Engineer: The target is arsenate reductase from Campylobacterales, possibly just one domain of it: MKVYGIKNCDSVRKAVRFLRDRNIDFEMVDFKVNPVGCDTIERWLRQIPVEALFNSRGTSYRRLGLKKLDLDDDQKREWLCRENMLIKRPVIECDDGDIVVGYDEELYKDLFNGQCDT

The starting nanobody, numbered sequentially along its chain, is: QVQLVESGGGLVQAGGSLRLSCAASGIDFRDYYMAWYRQDPGKQRALVARIKTDGSTKYDDSVKGRFTISRDNAKNTVHLQMNSLKPEDTAVYYCNALFVKVIFHYWGQGTQVTVSS

Computed backbone of the complex, before any changes:
Amino acid sequence: MKVYGIKNCDSVRKAVRFLRDRNIDFEMVDFKVNPVGCDTIERWLRQIPVEALFNSRGTSYRRLGLKKLDLDDDQKREWLCRENMLIKRPVIECDDGDIVVGYDEELYKDLFNGQCDT
Amino acid sequence: QVQLVESGGGLVQAGGSLRLSCAASGIDFRDYYMAWYRQDPGKQRALVARIKTDGSTKYDDSVKGRFTISRDNAKNTVHLQMNSLKPEDTAVYYCNALFVKVIFHYWGQGTQVTVSS
Repeated sequence: MKVYGIKNCDSVRKAVRFLRDRNIDFEMVDFKVNPVGCDTIERWLRQIPVEALFNSRGTSYRRLGLKKLDLDDDQKREWLCRENMLIKRPVIECDDGDIVVGYDEELYKDLFNGQCDT
Repeated sequence: QVQLVESGGGLVQAGGSLRLSCAASGIDFRDYYMAWYRQDPGKQRALVARIKTDGSTKYDDSVKGRFTISRDNAKNTVHLQMNSLKPEDTAVYYCNALFVKVIFHYWGQGTQVTVSS
């Protein structure tokens, strides 16, 4: 299991705490230290639509001025590869490649009981 | 465009039964957890029952043994069989579809269930 995000993000901290409290083994991948490339982004986008991974409410979206560009899906995909700070977080990736984007404690209790059960 | 349409609500006497139905369109039903929530006036929506993609179920303690959630993936429908109804079961009931991979909820408009003594 891998947890992708930024260590300082509240949702990422909650997800990590949930997993640690239950002794679930995982690797933390911090985008600021170990950015992901297009191969990883495309693997995730085979499971979810791009708007579900693309953070249009964050500081990076505003700082880059992306609202006025009226990005289409292909452009959003390219931006996610170049600017990992645009990725919604956390992304939980199971060993079989299945993902869950975001944090919800009640749902996590149903999904992460020693293993991914998505 | 995703749409969830509830039906089967109404007025029933205590001890009676109702069957709620929810028809879903614009989604692949196999990718969604389906659920029924209820809302009391001035309160947040609360989970009543959920059925996962694999058919496994979860119920609020207050309805266990009385309510049964089921799904028909071929017809894109989910049902709530409500037996042994009590006045405290009176609420607006909402169909919910959850895309678990991104923790995203779709909601129906709700159906009123009123249980008279």

Analyst: All structures and outcomes here are a model's predictions, untested by experiment.

Engineer: The first round is F99L, in CDR3. What happens?

Analyst: It gives a poorer predicted binder. The binder's Phe99 rests against target Ile48, whereas the smaller leucine only grazes target Pro49. Elsewhere, binder Tyr33 and Lys52 gain polar contacts with target Asp110, but Tyr33 leaves target Leu111 and Lys52 loses its hydrogen bond to the Asp110 backbone. The lost packing may outweigh the gains.

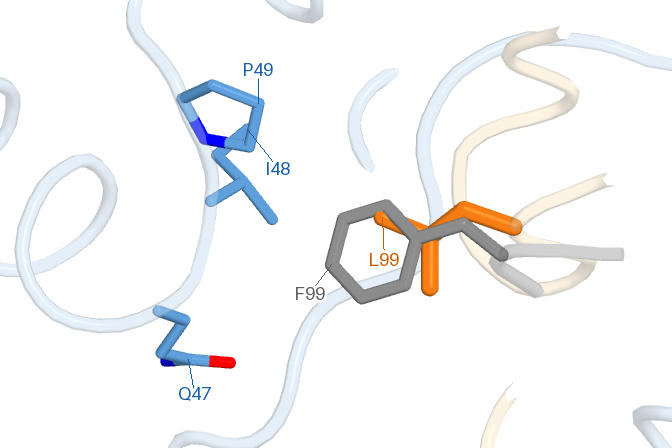
F99L near target Gln47, Ile48 and Pro49, with the old side chain gray, the new one orange and target residues blue. Here and below, any dashes link polar atoms that lie close in one sampled model; the text goes by what most predictions agree on, which may be fewer bonds.

Engineer: What about Y33M/R50M/K52E/V102Y, across all three CDRs?

Analyst: That is far less likely to bind, by the model, which cannot place it reliably. Binder Lys52 hydrogen-bonds to target Asp110, so a glutamate there could be repelled. Tyrosine might also crowd target Ile48, Ala52 and Val101, where binder Val102 fits. No single mutation can be blamed.

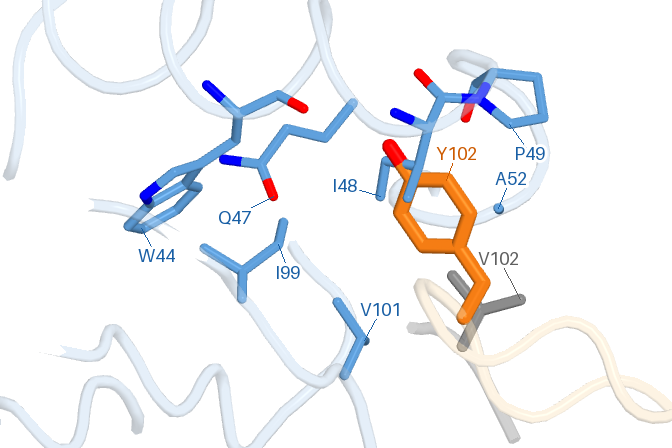
V102Y laid onto the earlier design's pose, near target Ile48, Ala52 and Val101.

Engineer: And Y33W/L98R/F99M/K101R?

Analyst: The set is predicted to be very damaging, and its pose is uncertain. Binder Lys101 normally hydrogen-bonds to target Gln47, forms a salt bridge with Asp98 and pairs backbones with the strand at Val101. Arginine keeps the charge but changes the geometry. L98R also puts a charge against the target's hydrophobic Leu107. Either could contribute.

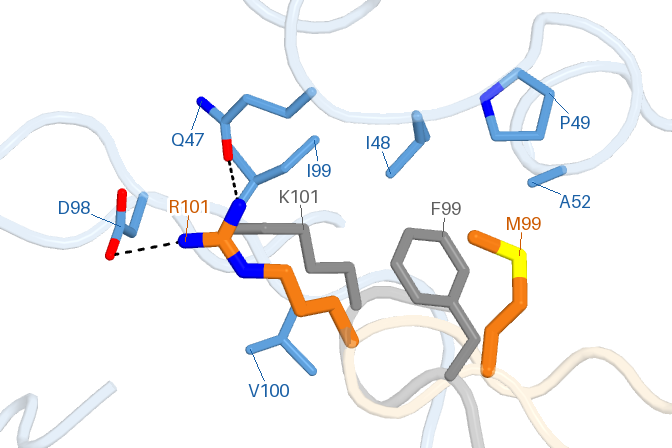
K101R and F99M near target Gln47, Ile48 and Asp98.

Engineer: How does Y33W do alone, in CDR1?

Analyst: It is predicted to bind more tightly and becomes the best design so far. Tyrosine packs on the target's helical Leu107 and Leu111. Tryptophan keeps both and extends to Asp110 and Thr118, so its broader ring probably covers this patch better. That comes despite binder Val100 losing target Leu107 and binder Val102 losing target Val101.

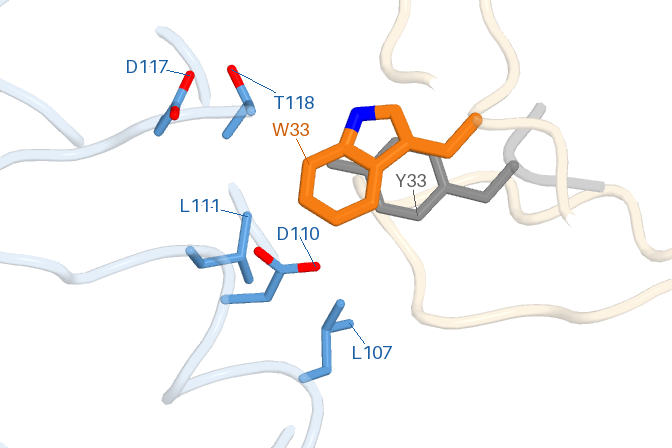
Y33W beside target Leu107, Asp110, Leu111 and Thr118.

Engineer: With Trp33 carried forward, what does H105Q do in CDR3?

Analyst: The mutation is predicted to be harmful. Neither histidine nor glutamine holds a steady contact with the target. Binder Lys52 loses its hydrogen bond to the backbone of target Asp110, while binder Lys58 gains a salt bridge to Asp110 and binder Ile103 reaches target Tyr108. These mixed shifts don't clearly explain the decline.

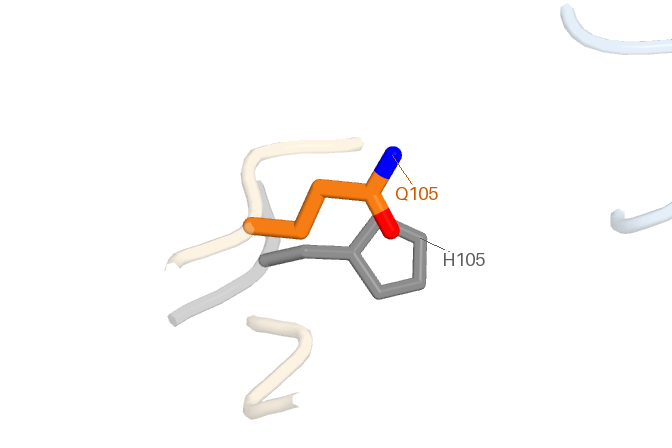
H105Q, with no target residue close enough to draw.

Engineer: What of D31L, in CDR1?

Analyst: It is predicted to be tolerated, with essentially no change, and is not kept. Neither side chain engages the target steadily, which probably explains why trading a charge for a hydrocarbon matters so little.

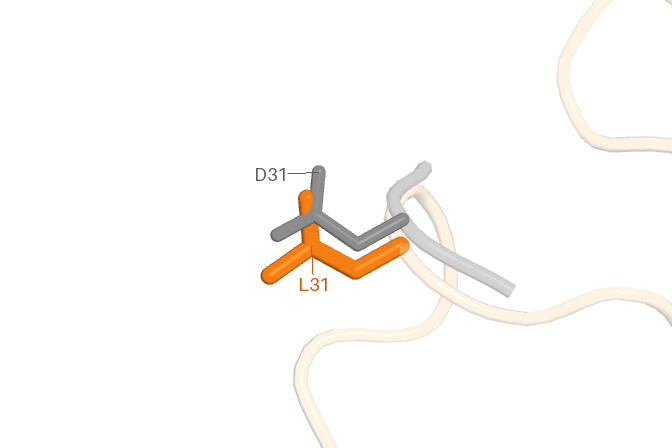
D31L, with no target residue within drawing range.

Engineer: How does L98F fare, in CDR3?

Analyst: The result is a much poorer predicted binder. Phenylalanine packs on target Leu107 just as leucine does, and binder Val100 even regains that residue. The contacts don't account for the drop, though the rigid ring may be too bulky for this part of the loop.

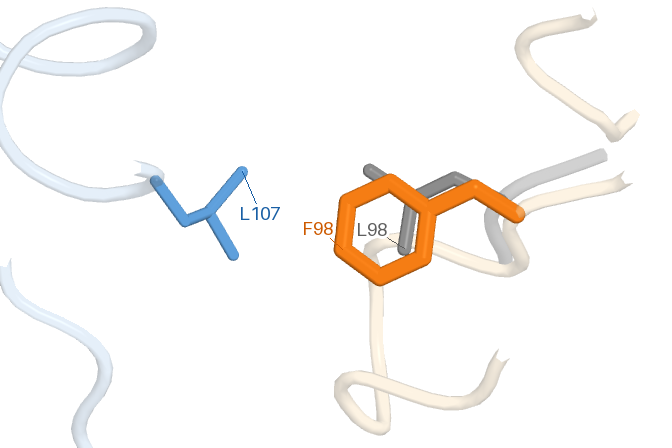
L98F beside target Leu107.

Engineer: Next is R50H/F99I/V100F/I103T.

Analyst: Binding is predicted to be far weaker, with no dependable pose. In the best design so far, binder Arg50 forms a salt bridge with target Asp110, which a shorter, mostly neutral histidine is unlikely to keep. Binder Ile103 lies against target Val100, Gly102, Tyr103, Asp104 and Leu107, and threonine offers less hydrophobic surface there. Phenylalanine at binder position 100 may also crowd target Leu111 and Thr118.

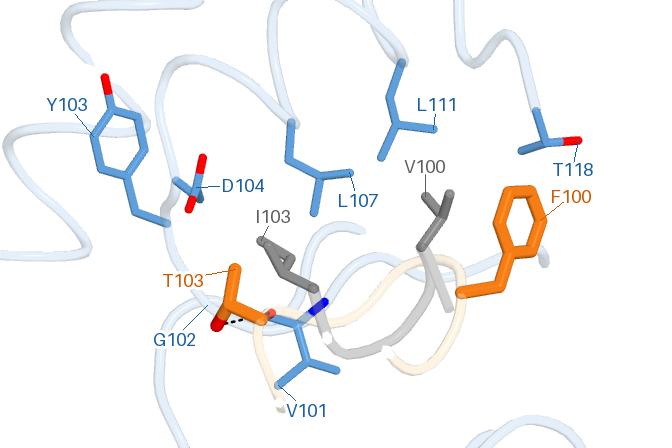
I103T and V100F near target Gly102, Tyr103, Leu107 and Leu111.

Engineer: What about L98I/V100I/K101H/I103P, all in CDR3?

Analyst: Together they are predicted to be severely harmful, and the model settles on no binding mode. Histidine probably cannot reproduce the salt bridge from binder Lys101 to target Asp98. Proline restricts the backbone and could pull binder position 103 off its broad packing site. The two conservative isoleucine swaps cannot be judged separately.

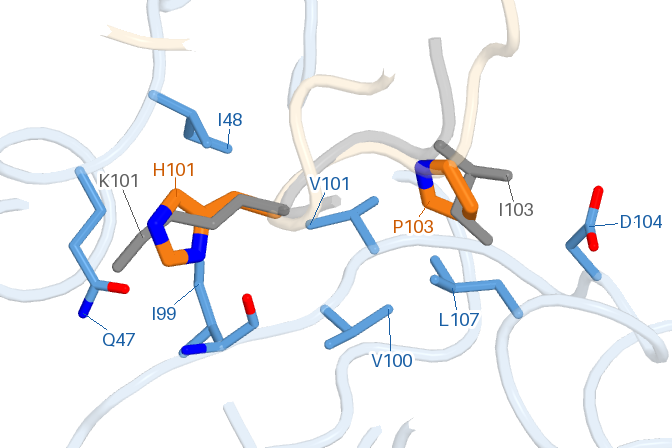
I103P and K101H near target Gln47, Ile48, Val101 and Leu107.

Engineer: And W33Y/L98S/F99D/I103P?

Analyst: By the model, this variant is much less likely to bind, and its placement is unresolved. It gives up the helpful tryptophan, puts a polar serine where binder Leu98 meets target Leu107, and again brings in proline. Binder Phe99 only brushes target Gln47 and Ile48 in the best design so far, so replacing it sacrifices little direct contact.

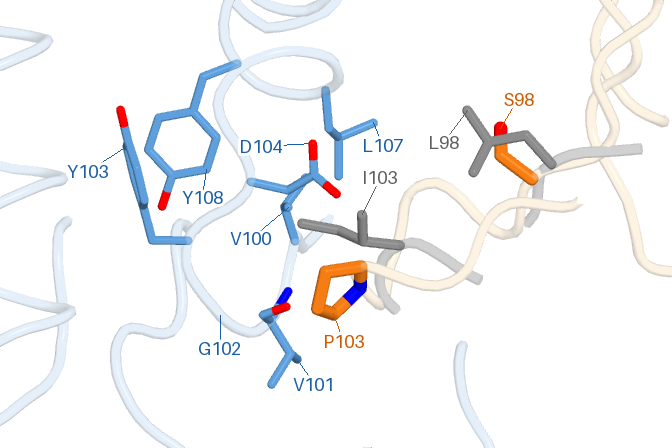
I103P and L98S near target Val100, Tyr103 and Leu107.

Engineer: What comes of W33Y/D54G/V100I/K101G?

Analyst: A far poorer predicted binder, again without a trustworthy pose. Removing binder Asp54 could ease repulsion from the nearby target Asp117, but no benefit shows in this company. Glycine at binder position 101 has no side chain to reach target Gln47, Ile48 or Asp98, and the tryptophan's extra coverage goes too.

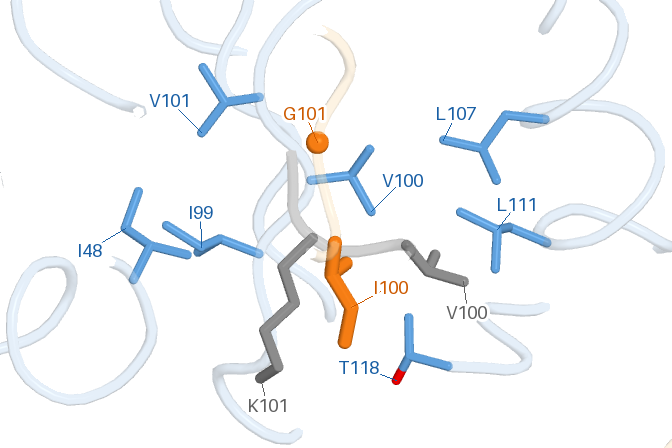
K101G and V100I near target Ile48, Val101 and Leu111.

Engineer: How about D31L/W33Y/K101R/I103P?

Analyst: That combination is predicted to be highly damaging, leaving no reliable complex to inspect. D31L looks harmless alone, so suspicion falls on the others. They alter the binder's ring against target Leu111, its lysine at target Asp98 and its packing around target Gly102, all at once.

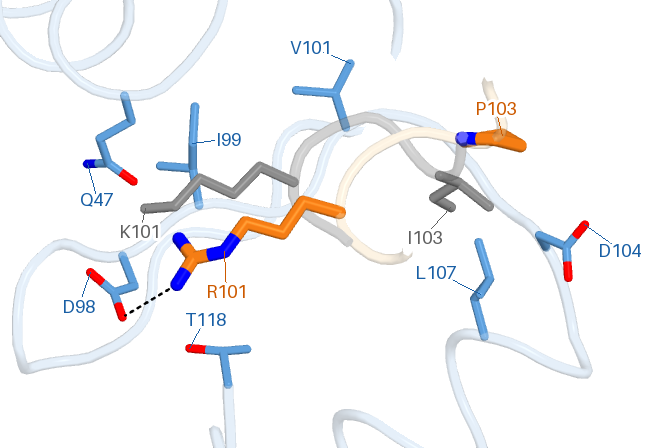
K101R and I103P near target Gln47, Asp98, Asp104 and Leu107.

Engineer: What does K52R/K58E/F99V/V100E do, in CDR2 and CDR3?

Analyst: It is predicted to bind much more weakly, and the model cannot position it with confidence. Binder Lys52 forms salt bridges with target Asp110 and Asp117, which arginine might preserve. But K58E adds negative charge near Asp110, and V100E adds more where valine packs on target Leu111 and Thr118. Both plausibly suit this acidic, partly hydrophobic surface badly.

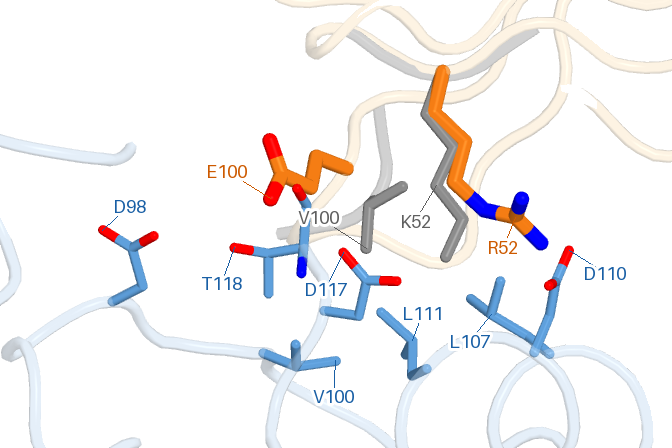
K52R and V100E laid onto the earlier design's pose, near target Asp110, Leu111 and Asp117.

Engineer: And V102L, in CDR3?

Analyst: The swap is predicted to be harmless but no real gain, so valine stays. Both side chains pack on target Ile48 and Ala52, and leucine also reaches target Val101. The site seems to accept either aliphatic residue.

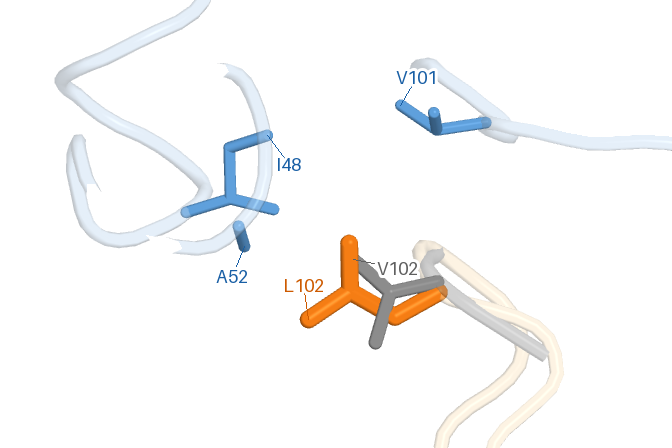
V102L beside target Ile48, Ala52 and Val101.

Engineer: What happens with W33Q?

Analyst: The design becomes less likely to bind, by the model. Tryptophan covers target Leu107, Asp110, Leu111 and Thr118, while glutamine merely skims Asp110. With tryptophan ahead of both tyrosine and glutamine, this patch appears to reward a broad aromatic face.

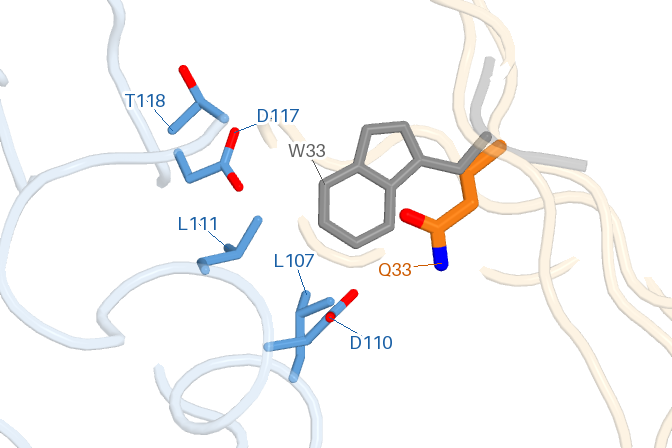
W33Q near target Leu107, Asp110, Leu111 and Thr118.

Engineer: What about L98A/F99D/I103L/H105Q, in CDR3?

Analyst: This set is predicted to be advantageous and becomes the best design so far. Binder Leu103 keeps the isoleucine's contacts and adds target Tyr108. Binder Ala98 has only slight contact with target Leu107, but binder Gln105 now packs on it. Binder Asp99 makes no lasting contact, and binder Lys58 gains packing and a salt bridge with target Asp110.

Since H105Q is predicted to be harmful alone, its effect may depend on its neighbors. Perhaps the smaller alanine lets the loop settle differently, but no one mutation can take the credit.

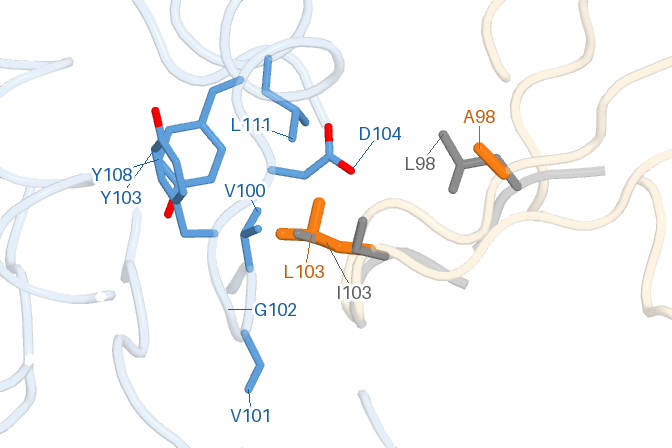
I103L and L98A near target Val100, Gly102, Tyr103 and Tyr108.

Engineer: Which design is best overall?

Analyst: That one, carrying Y33W/L98A/F99D/I103L/H105Q. It is a far better predicted binder than the starting nanobody, and the model is confident of its interface.

Its sequence is: QVQLVESGGGLVQAGGSLRLSCAASGIDFRDYWMAWYRQDPGKQRALVARIKTDGSTKYDDSVKGRFTISRDNAKNTVHLQMNSLKPEDTAVYYCNAADVKVLFQYWGQGTQVTVSS

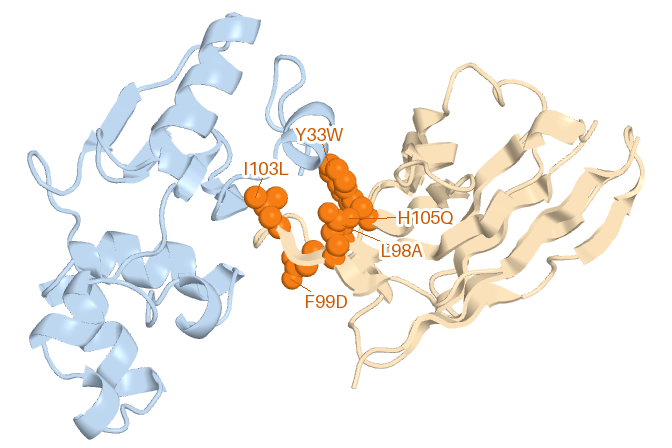
The whole final complex, with the target pale blue, the binder pale orange and side chains that differ from the start as orange spheres.

Engineer: So what does this target want from a binder?

Analyst: The predictions favor tryptophan at binder position 33, against target Asp110, Leu111 and Thr118. That preference has the clearest support, because single mutations isolate it. The best design also keeps positive side chains at binder positions 50, 52 and 58, facing target Asp110 and Asp117.

In CDR3, the favored pattern is valine at 100 against target Leu111, lysine at 101 reaching target Gln47 and Asp98, and valine or leucine at 102 against target Ile48 and Ala52. Leucine at 103 lies across target Val100, Gly102, Tyr103, Asp104, Leu107 and Tyr108. Alanine at 98, aspartate at 99 and glutamine at 105 are supported only together with that leucine, while binder position 31 seems to matter little.

The predictions disfavor glutamine at binder position 33, phenylalanine at 98, and F99L or H105Q alone. They also suggest avoiding glutamate at 52, 58 or 100, proline at 103 and any replacement of Lys101, though those warnings are less certain because they rest on combined mutations.